Student: We start from two sequences. The target is a bacterial phage-related protein: MSDKPIQWIGTSKEDLKNFPEDAKYKIGGQLRLIQQGKQPIDFKPMPVIGKGAEEIRIETGDSYRVFYVARFPESVYILHAFEKKPQKRILS
The starting design is an antibody Fv, heavy chain then light chain: VH: QVQLQQSGAELVRPGTSVKISCKASGYDLTLTYVGWVKQRPGHGLEWIGDIFPLTGDANYNEKFKGKATLTADTSSSTAYMQLSSLTSEDSAVYFCATVYKGKAYWGQGTTLTVSS VL: DIQMTQSSSSFSVSLGDRTTITCKASEDINDRLAWFQQKPGNAPRLLISGASELQTGVPSRFSGSGSGKDYTLSITSLQTEDVATYYCQQYNSFPYTFGGGTKLEIK

The two are predicted to dock like this:
């Protein structure tokens, strides 16, 4: 059984490359698990959206998120990645 | 700035079909799913289904199979929901919604009135 | 399908008071519970995901708690802008389902 390839959608690969090295290392380990058909250590489905869409959650002092879909047989789709920054988004 | 803009209100007769659009701006439509929700006055919210625009794969609440058809056109950044064989039970406000970078975004709603 | 029950359809509450809204699932939903706020004429607004994770831009007077089948939304120091209908949603199992809603009103 071969590991699924990753398809990087939009700017997801470039955005991930801009994360700090410790975050990139941890994310890489989680992506390897997903490519092998395994569950990542910390993931959650998201409200409002579709079956099989999940978010890898990485904490390294700052919070990072990788949104992915792995239910398709052809690939793991990495849709977007971002840092969750609470202080600039407190007021609404 | 992320926005979902839905097509305008519809007044239609029973037995016809309608196609509601949901145009995404401020992000690429292929970066997430689009979900669809029905709200009738006094009846709360019902999840209809969702579509993954990158592949066109759609999932439906069994209650809406045969009623709703979800499609997406990534070149125009627009998701669509078609409702067929309309009855008065289909009169409602319909919303599209997505989650992008950990935040939920909703269209403004499309009011459908099915009147004889 | 997982049934989501909000036992109270409406509350009348005084400004500045603490209030709670409850939501019960027909089976364990493993904290995959969201809370939405909806004002008349508007789309729903996501307040809380994962039972307790406050969304960016939502005032800190909102909080969520609970586990298993039983979940609670709390609003401390109720403000006039909090007058709305509140819905819970489970997203543990397809199809995703909503509670019937709880309308908050000011006395």
């Amino acid at each position: 059984m071969s590991d699924k390839p990753i398809q990087w959608i939009g700017t997801s690969k470039e955005d991930l490359k801009n994360f700090p090295e410790d975050a990139k290392y941890k994310i890489g380990g989680q992506l390897r698990l997903i490519q092998q058909g395994k569950q990542p250590i910390d993931f959650k489905p998201m409200p409002v959206i579709g079956k099989g869409a999940e978010e890898i959650r990485i904490e390294t002092g700052d919070s990072y998120r990788v949104f992915y879909v792995a239910r398709f047989p052809e690939s793991v789709y990495i849709l977007h990645a971002f840092e969750k920054k609470p202080q600039k988004r407190i007021l609404s | 700035q992320v926005q979902l803009q839905q097509s305008g209100a519809e007044l239609v007769r029973p037995g016809t079909s309608v196609k509601i659009s949901c145009k995404a701006s401020g992000y690429d439509l292929t970066l997430t799913y689009v979900g669809w929700v029905k709200q009738r006055p006094g009846h709360g919210l019902e999840w209809i289904g969702d579509i993954f625009p990158l592949t066109g794969d759609a999932n439906y609440n069994e209650k809406f199979k045969g009623k709703a058809t979800l499609t997406a056109d990534t070149s125009s950044s627009t998701a669509y929901m078609q409702l067929s064989s309309l009855t008065s039970e289909d009169s409602a406000v319909y919303f599209c919604a997505t989650v992008y970078k950990g935040k939920a975004y909703w269209g403004q709603g499309t009011t459908l009135t099915v009147s004889s | 399908d997982i049934q989501m029950t909000q036992s109270s359809s409406s509350f009348s509450v005084s400004l500045g008071d603490r209030t709670t809204i409850t939501c019960k699932a027909s089976e364990d939903i493993n904290d995959r519970l969201a809370w939405f706020q909806q004002k008349p004429g508007n789309a729903p607004r996501l307040l809380i995901s994962g039972a307790s994770e406050l969304q960016t831009g939502v005032p800190s007077r909102f909080s969520g708690s609970g586990s298993g089948k039983d979940y609670t939304l709390s609003i401390t120091s109720l403000q006039t802008e909090d007058v709305a209908t509140y819905y819970c949603q489970q997203y543990n199992s397809f199809p995703y389902t909503f509670g019937g809603g709880t309308k908050l009103e000011i006395k």
Where on the target does it sit?

Tutor: Residues are numbered sequentially along each chain. The heavy chain covers most of the site. In the starting model, heavy Phe52 lies against target Val69, Phe72 and Leu79, and heavy Tyr33 reaches Gly50, Ala53 and Val69. Heavy Asp57 forms a salt bridge with target Arg71. The light chain holds the neighbouring loop: Tyr91 rests on target Pro45, Met46 and Pro47, while Glu53 pairs with target Arg57 and Lys84. So the site mixes a greasy surface with positively charged residues around it. Everything we discuss, structures and outcomes alike, is computed by a structural model; the effects are likely, but nobody has confirmed them by measurement.

Student: Take heavy Leu31 in CDR-H1 first. What does L31P do?

Tutor: The L31P mutant underperforms the starting design in silico, so the starting design stays the best. Heavy Leu31 packs against target Ile9, and its backbone hydrogen-bonds to target His80. With Pro31, the model can't place the residue reliably, so there are no new contacts to compare. Proline's ring restricts the backbone, which may be a poor fit where the backbone itself makes a contact.

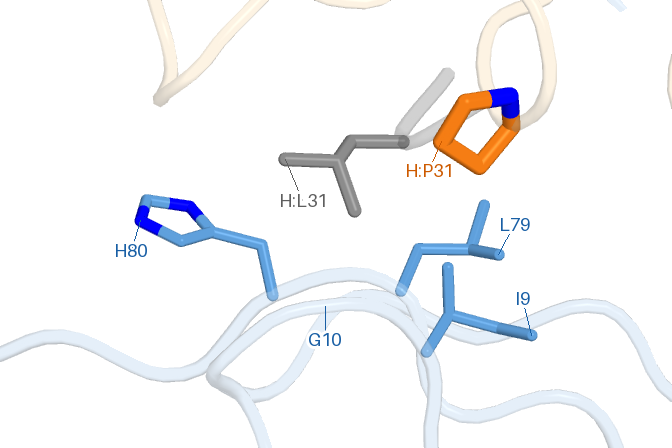
Heavy L31P, with the old side chain in gray, the new one in orange and target residues Ile9, Gly10, Leu79 and His80 in blue. Only one of the repeated predictions is pictured each time, with dashes for its possible hydrogen bonds; the text counts only contacts that most of the models share.

Student: Next, CDR-H3. Heavy Ala104 has no steady contact with the target. How does A104L compare?

Tutor: It outperforms the starting design in silico, and the A104L mutant becomes the best design so far. Heavy Leu104 now packs on target Val48, which Ala104 did not reach. Nearby, light Gln89 also packs on Val48 and hydrogen-bonds to its backbone, and heavy Asp50 gains a hydrogen bond to the backbone of target Gly50. Light Leu46 loses its contact with target Pro47. A likely reason for the gain is size: leucine offers more nonpolar surface to Val48 than alanine does.

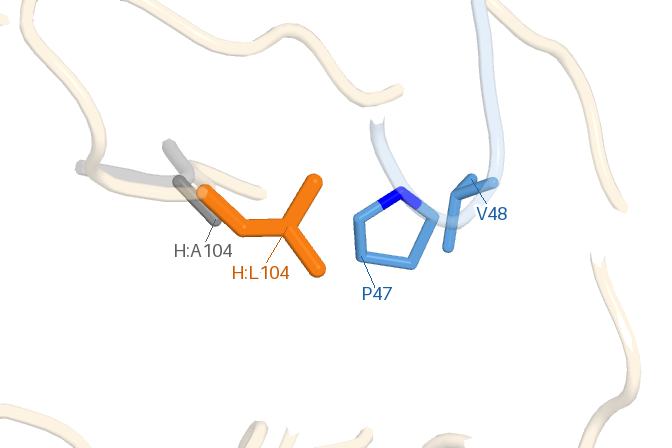
Heavy A104L beside target residues Pro47 and Val48.

Student: Keeping Leu104, what about T55I in CDR-H2? Heavy Thr55 only grazes target Phe72 and Tyr77.

Tutor: That mutant performs about the same in silico as the best design so far, which is kept. Heavy Ile55 does pack more firmly on both Phe72 and Tyr77. The extra nonpolar contact brings no predicted benefit, and the contacts don't show why.

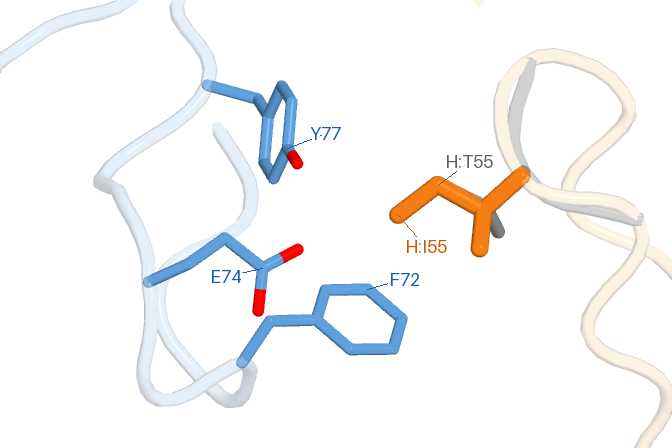
Heavy T55I near target residues Phe72, Glu74 and Tyr77.

Student: Now three heavy-chain mutations together: Y33F/G35T/G102A. The first two are in CDR-H1, the third in CDR-H3.

Tutor: The triple mutant underperforms the best design so far in silico and is set aside. Heavy Tyr33 hydrogen-bonds to the backbone of target Lys51; Phe33 loses that bond but still packs on Gly50, Ala53 and Val69, and now on Arg71. Heavy Gly35 barely meets target Ile49, whereas Thr35 packs on Val48 and hydrogen-bonds to its backbone. Heavy Gly102 lies lightly near Met46, Glu55 and Phe82; Ala102 packs on Phe82. Heavy Asp50 also exchanges its bond to Gly50 for a salt bridge with Arg71. Several of these contacts look favorable, so they don't explain the decline, and this mutant alone can't say which mutation is responsible.

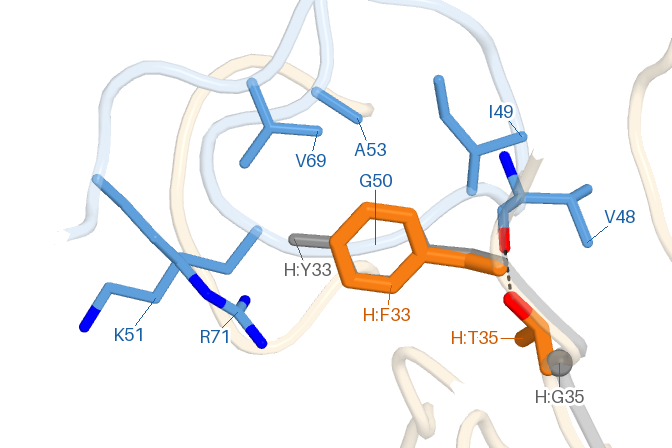
Heavy Y33F and G35T with target residues Val48, Ile49, Gly50, Lys51, Ala53, Val69 and Arg71.

Student: Another triple spans both chains: heavy G35W with light E53L and light Y91F. What happens there?

Tutor: It falls far behind the best design so far in silico, which remains in place. Before the change, heavy Gly35 sits lightly by target Ile49, light Glu53 in CDR-L2 forms salt bridges with target Lys44 and Arg57, and light Tyr91 in CDR-L3 packs on Pro45, Met46 and Pro47. Afterwards none of the three new residues has a dependable position. E53L removes a negative charge that faces two positive ones, which could plausibly hurt, but the three mutations came together and the blame can't be divided.

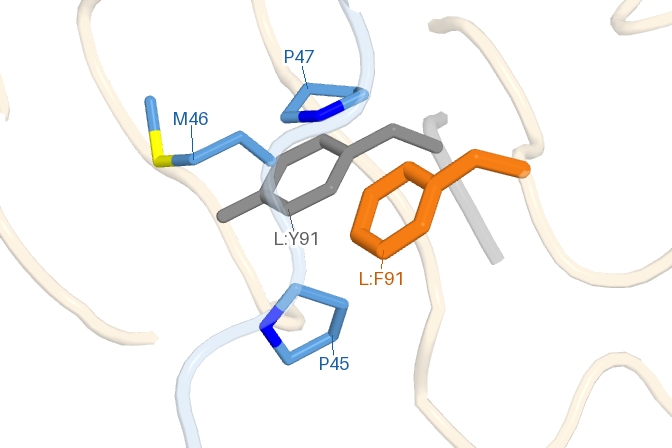
Light Y91F with target residues Pro45, Met46 and Pro47.

Student: A smaller change, then: heavy T32S in CDR-H1, near target Ile49, Phe67 and Leu79.

Tutor: No real difference in silico, so the best design so far stands. Heavy Ser32 keeps the same slight contacts as Thr32. Elsewhere the changes go both ways: heavy Lys101 packs on His80 and light Leu46 on Pro47, while heavy Asp50 loses its hydrogen bond to the Lys51 backbone and heavy Asn59 its packing on Lys51. Serine and threonine are both small and polar, which fits the flat result.

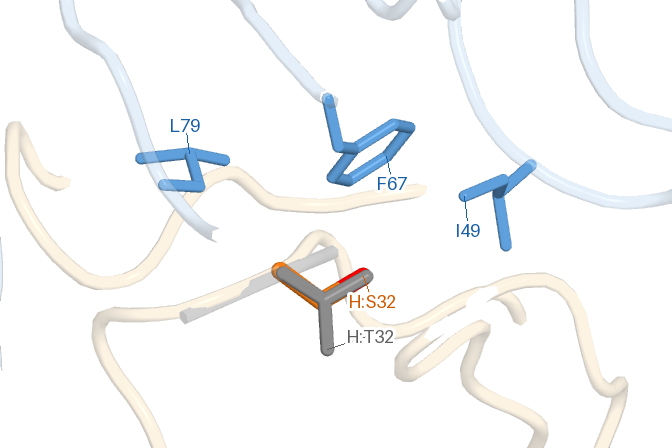
Heavy T32S near target residues Ile49, Phe67 and Leu79.

Student: Y33F appeared in that first triple. How does it do alone?

Tutor: By itself, heavy Y33F matches the best design so far in silico, and the design isn't changed. Phe33 gives up the hydrogen bond to the Lys51 backbone and the contact with Ile49, but holds on to Gly50, Ala53 and Val69. Light Leu46 also regains Pro47. The aromatic ring seems to matter more here than the hydroxyl. This also suggests that the earlier triple's decline came from G35T, G102A or the combination, rather than from Y33F by itself.

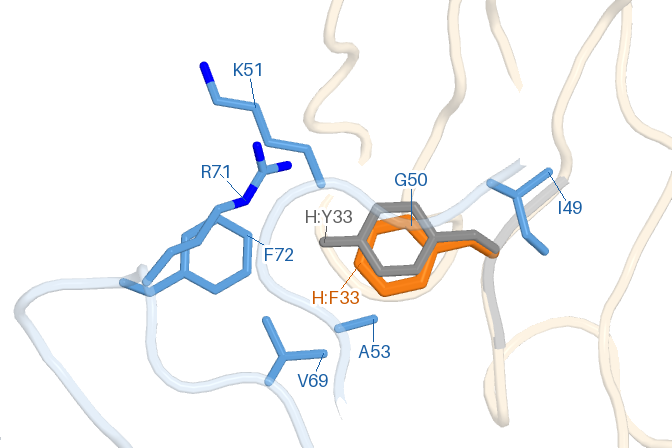
Heavy Y33F with target residues Ile49, Gly50, Lys51, Ala53, Val69, Arg71 and Phe72.

Student: Suppose Y33F is joined by two other heavy mutations, L31D/Y33F/L54P. Position 54 is in CDR-H2, and Leu54 packs on target Ile9 and Tyr77.

Tutor: This mutant outperforms the best design so far in silico and takes its place. Heavy Asp31 keeps both of Leu31's contacts, the packing on Ile9 and the backbone hydrogen bond to His80. Phe33 again loses the Lys51 bond but adds Leu79 to its packing. Pro54 stays on Ile9 and lets go of Tyr77, which heavy Thr55 now covers. Heavy Val99 reaches Phe67, and heavy Lys101 packs on His80. Since Y33F alone made no difference, the gain probably needs L31D, L54P or both, but this mutant doesn't separate them.

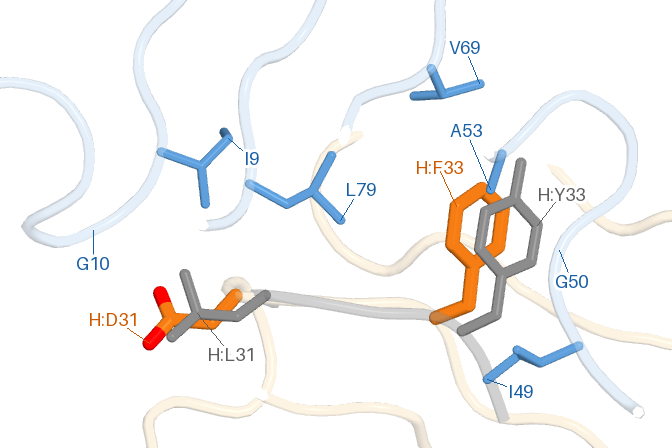
Heavy L31D and Y33F with target residues Ile9, Gly10, Ile49, Gly50, Ala53, Val69 and Leu79.

Student: With those three carried forward, what does heavy F52D do in CDR-H2?

Tutor: It underperforms by a wide margin in silico, and the best design so far is retained. Heavy Phe52 packs on target Val69, Phe72, Tyr77 and Leu79, a largely nonpolar patch. Asp52 has no reliable modelled position. The likely reason is polarity: a small, charged side chain is a poor substitute for an aromatic ring against that surface.

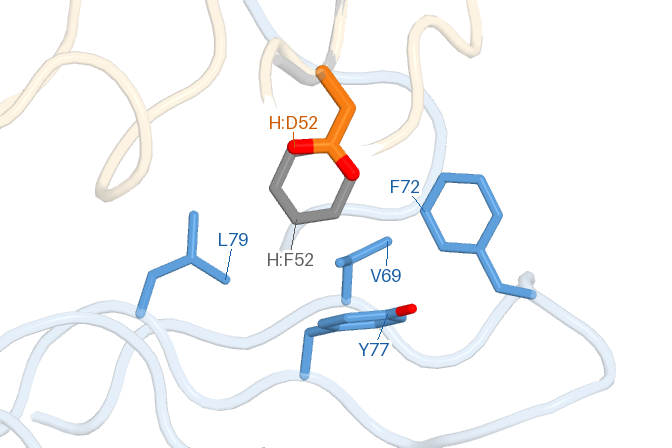
Heavy F52D, laid onto the earlier design's pose, with target residues Val69, Phe72, Tyr77 and Leu79.

Student: Over to the light chain. Arg32 in CDR-L1 packs on target Pro45. What about R32M?

Tutor: The light R32M mutant outperforms the best design so far in silico and replaces it. Met32 packs on Pro45 just as Arg32 does, and the one listed loss is a hydrogen bond between light Ser49 and target Lys44. Methionine is uncharged and nonpolar, which may suit a proline surface better than arginine.

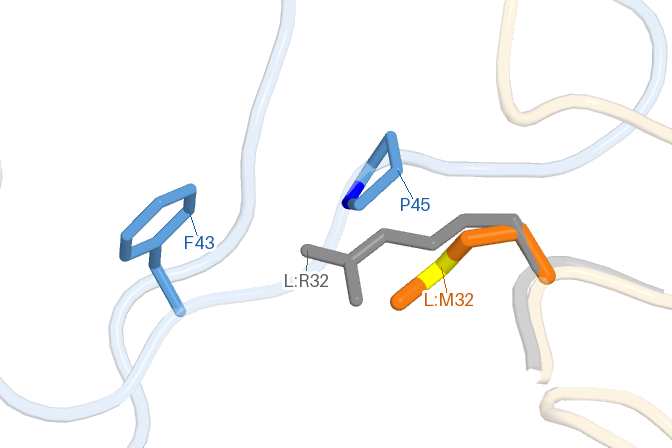
Light R32M with target residues Phe43 and Pro45.

Student: And a negative charge at the same place, light M32E?

Tutor: That underperforms the best design so far in silico, so Met32 stays. Glu32 still packs on Pro45, so the contact alone doesn't tell the two apart. Arginine and glutamate carry opposite charges, yet both rank below methionine here, which points to a preference for an uncharged side chain.

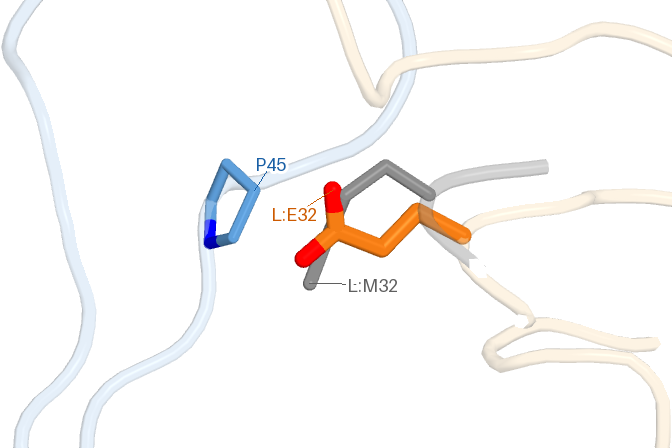
Light M32E beside target residue Pro45.

Student: Back to heavy Thr55, which now packs on target Tyr77. Does T55N change anything?

Tutor: Not noticeably: the mutant and the best design so far come out level in silico, and Thr55 is kept. Asn55 swaps Tyr77 for Phe72 and hydrogen-bonds to target Glu74. The gain and the loss may simply offset each other.

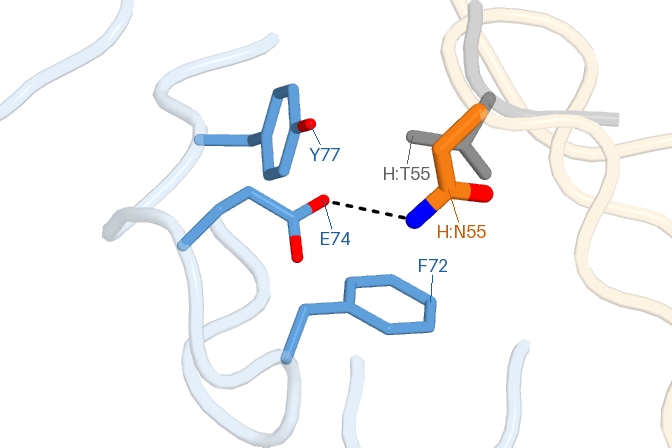
Heavy T55N with target residues Phe72, Glu74 and Tyr77.

Student: Heavy D31L would put the original leucine back, with Phe33 and Pro54 still in place. How does that fare?

Tutor: Far worse in silico, so Asp31 remains in the best design so far. Leu31 packs on Ile9, but the backbone hydrogen bond to His80 disappears, and heavy Pro54 loses its own contact with Ile9. The lost hydrogen bond may outweigh the nonpolar contact gained. This mutant isolates position 31: in this background, aspartate is strongly preferred to leucine.

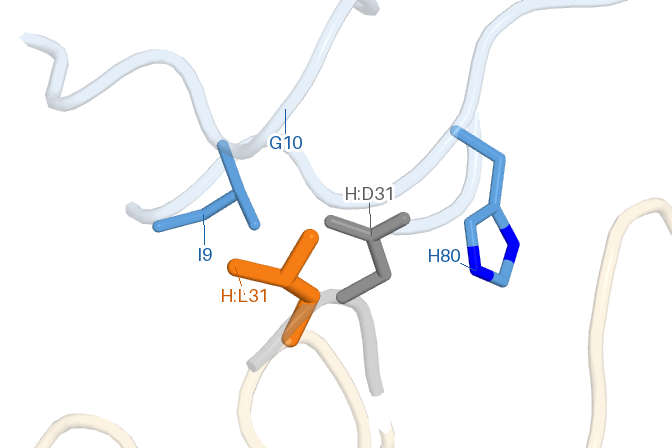
Heavy D31L with target residues Ile9, Gly10 and His80.

Student: The same kind of test for CDR-H3: heavy L104A?

Tutor: It also underperforms by a wide margin in silico, and Leu104 is kept. Ala104 has no steady contact with the target, so the packing on Val48 is gone. Light Gln89 loses Val48 too, and heavy Pro54 loses Ile9, while light Gln55 gains a backbone hydrogen bond to target Gln87. Together with A104L, this supports the same inference: the larger nonpolar side chain is what Val48 favors.

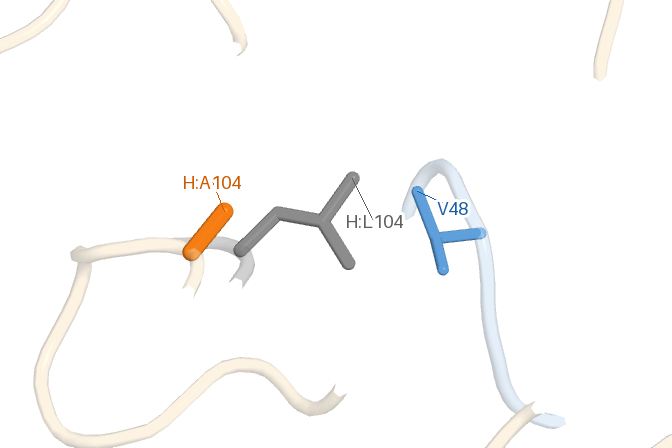
Heavy L104A beside target residue Val48.

Student: Last, heavy G102P, also in CDR-H3. Gly102 only skims target Met46, Glu55 and Phe82.

Tutor: The G102P mutant underperforms the best design so far in silico and is not adopted. Pro102 packs on Phe82, and heavy Lys101 gains a hydrogen bond to target Thr11. Against that, heavy Asp31 loses its backbone bond to His80, Pro54 its contact with Ile9, and Tyr100 its packing on His80. Those losses may outweigh the local gains.

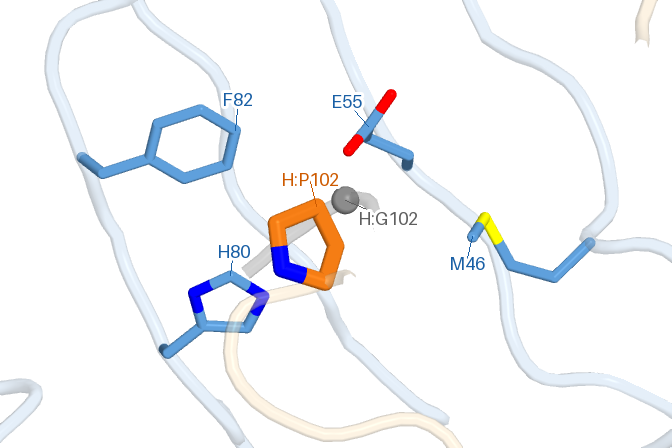
Heavy G102P with target residues Met46, Glu55, His80 and Phe82.

Student: So which design finishes as the best?

Tutor: The one carrying heavy L31D/Y33F/L54P/A104L and light R32M. It outperforms the starting design by a wide margin in silico, though its modelled interface is only moderately certain.
Final design, heavy chain then light chain: VH: QVQLQQSGAELVRPGTSVKISCKASGYDLTDTFVGWVKQRPGHGLEWIGDIFPPTGDANYNEKFKGKATLTADTSSSTAYMQLSSLTSEDSAVYFCATVYKGKLYWGQGTTLTVSS VL: DIQMTQSSSSFSVSLGDRTTITCKASEDINDMLAWFQQKPGNAPRLLISGASELQTGVPSRFSGSGSGKDYTLSITSLQTEDVATYYCQQYNSFPYTFGGGTKLEIK

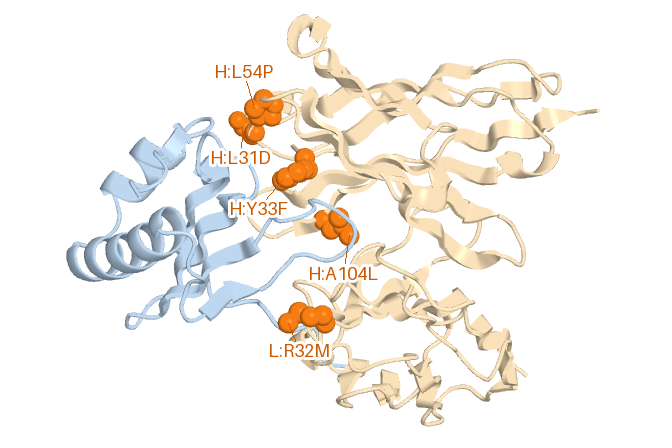
The whole final complex, with the target in pale blue, the binder in pale orange and the side chains that differ from the start as orange spheres.

Student: What, then, does this target want from a binder?

Tutor: The predictions favor nonpolar side chains at the centre. Heavy position 52 needs a large aromatic such as Phe against Val69, Phe72, Tyr77 and Leu79; avoid Asp there. Heavy position 104 calls for Leu rather than Ala, to cover Val48. At heavy position 33, Phe and Tyr serve equally well when swapped alone.

At the edge, heavy position 31 favors Asp over Leu once Phe33 and Pro54 are present, with its backbone bonded to His80; Pro there did worse in the original background. Pro54 belongs to a winning group, but its own share is unknown. Light position 32 favors uncharged Met on Pro45 over either Arg or Glu.

Some positions are forgiving: heavy 55 accepts Thr, Ile or Asn, and heavy 32 accepts Ser or Thr. Heavy Gly102 is best left alone, since Pro there is predicted to hurt. Be cautious with heavy Gly35 as well, although its replacements were only tried alongside other mutations.

Finally, keep negative charges facing the target's positive ones: heavy Asp57 with Arg71, and light Glu53 with Lys44 and Arg57. Light Tyr91 covers Pro45, Met46 and Pro47. These are sensible to preserve, but Asp57 was never varied, and Glu53 and Tyr91 changed only within a failing triple, so their individual value remains an inference from the modelled contacts.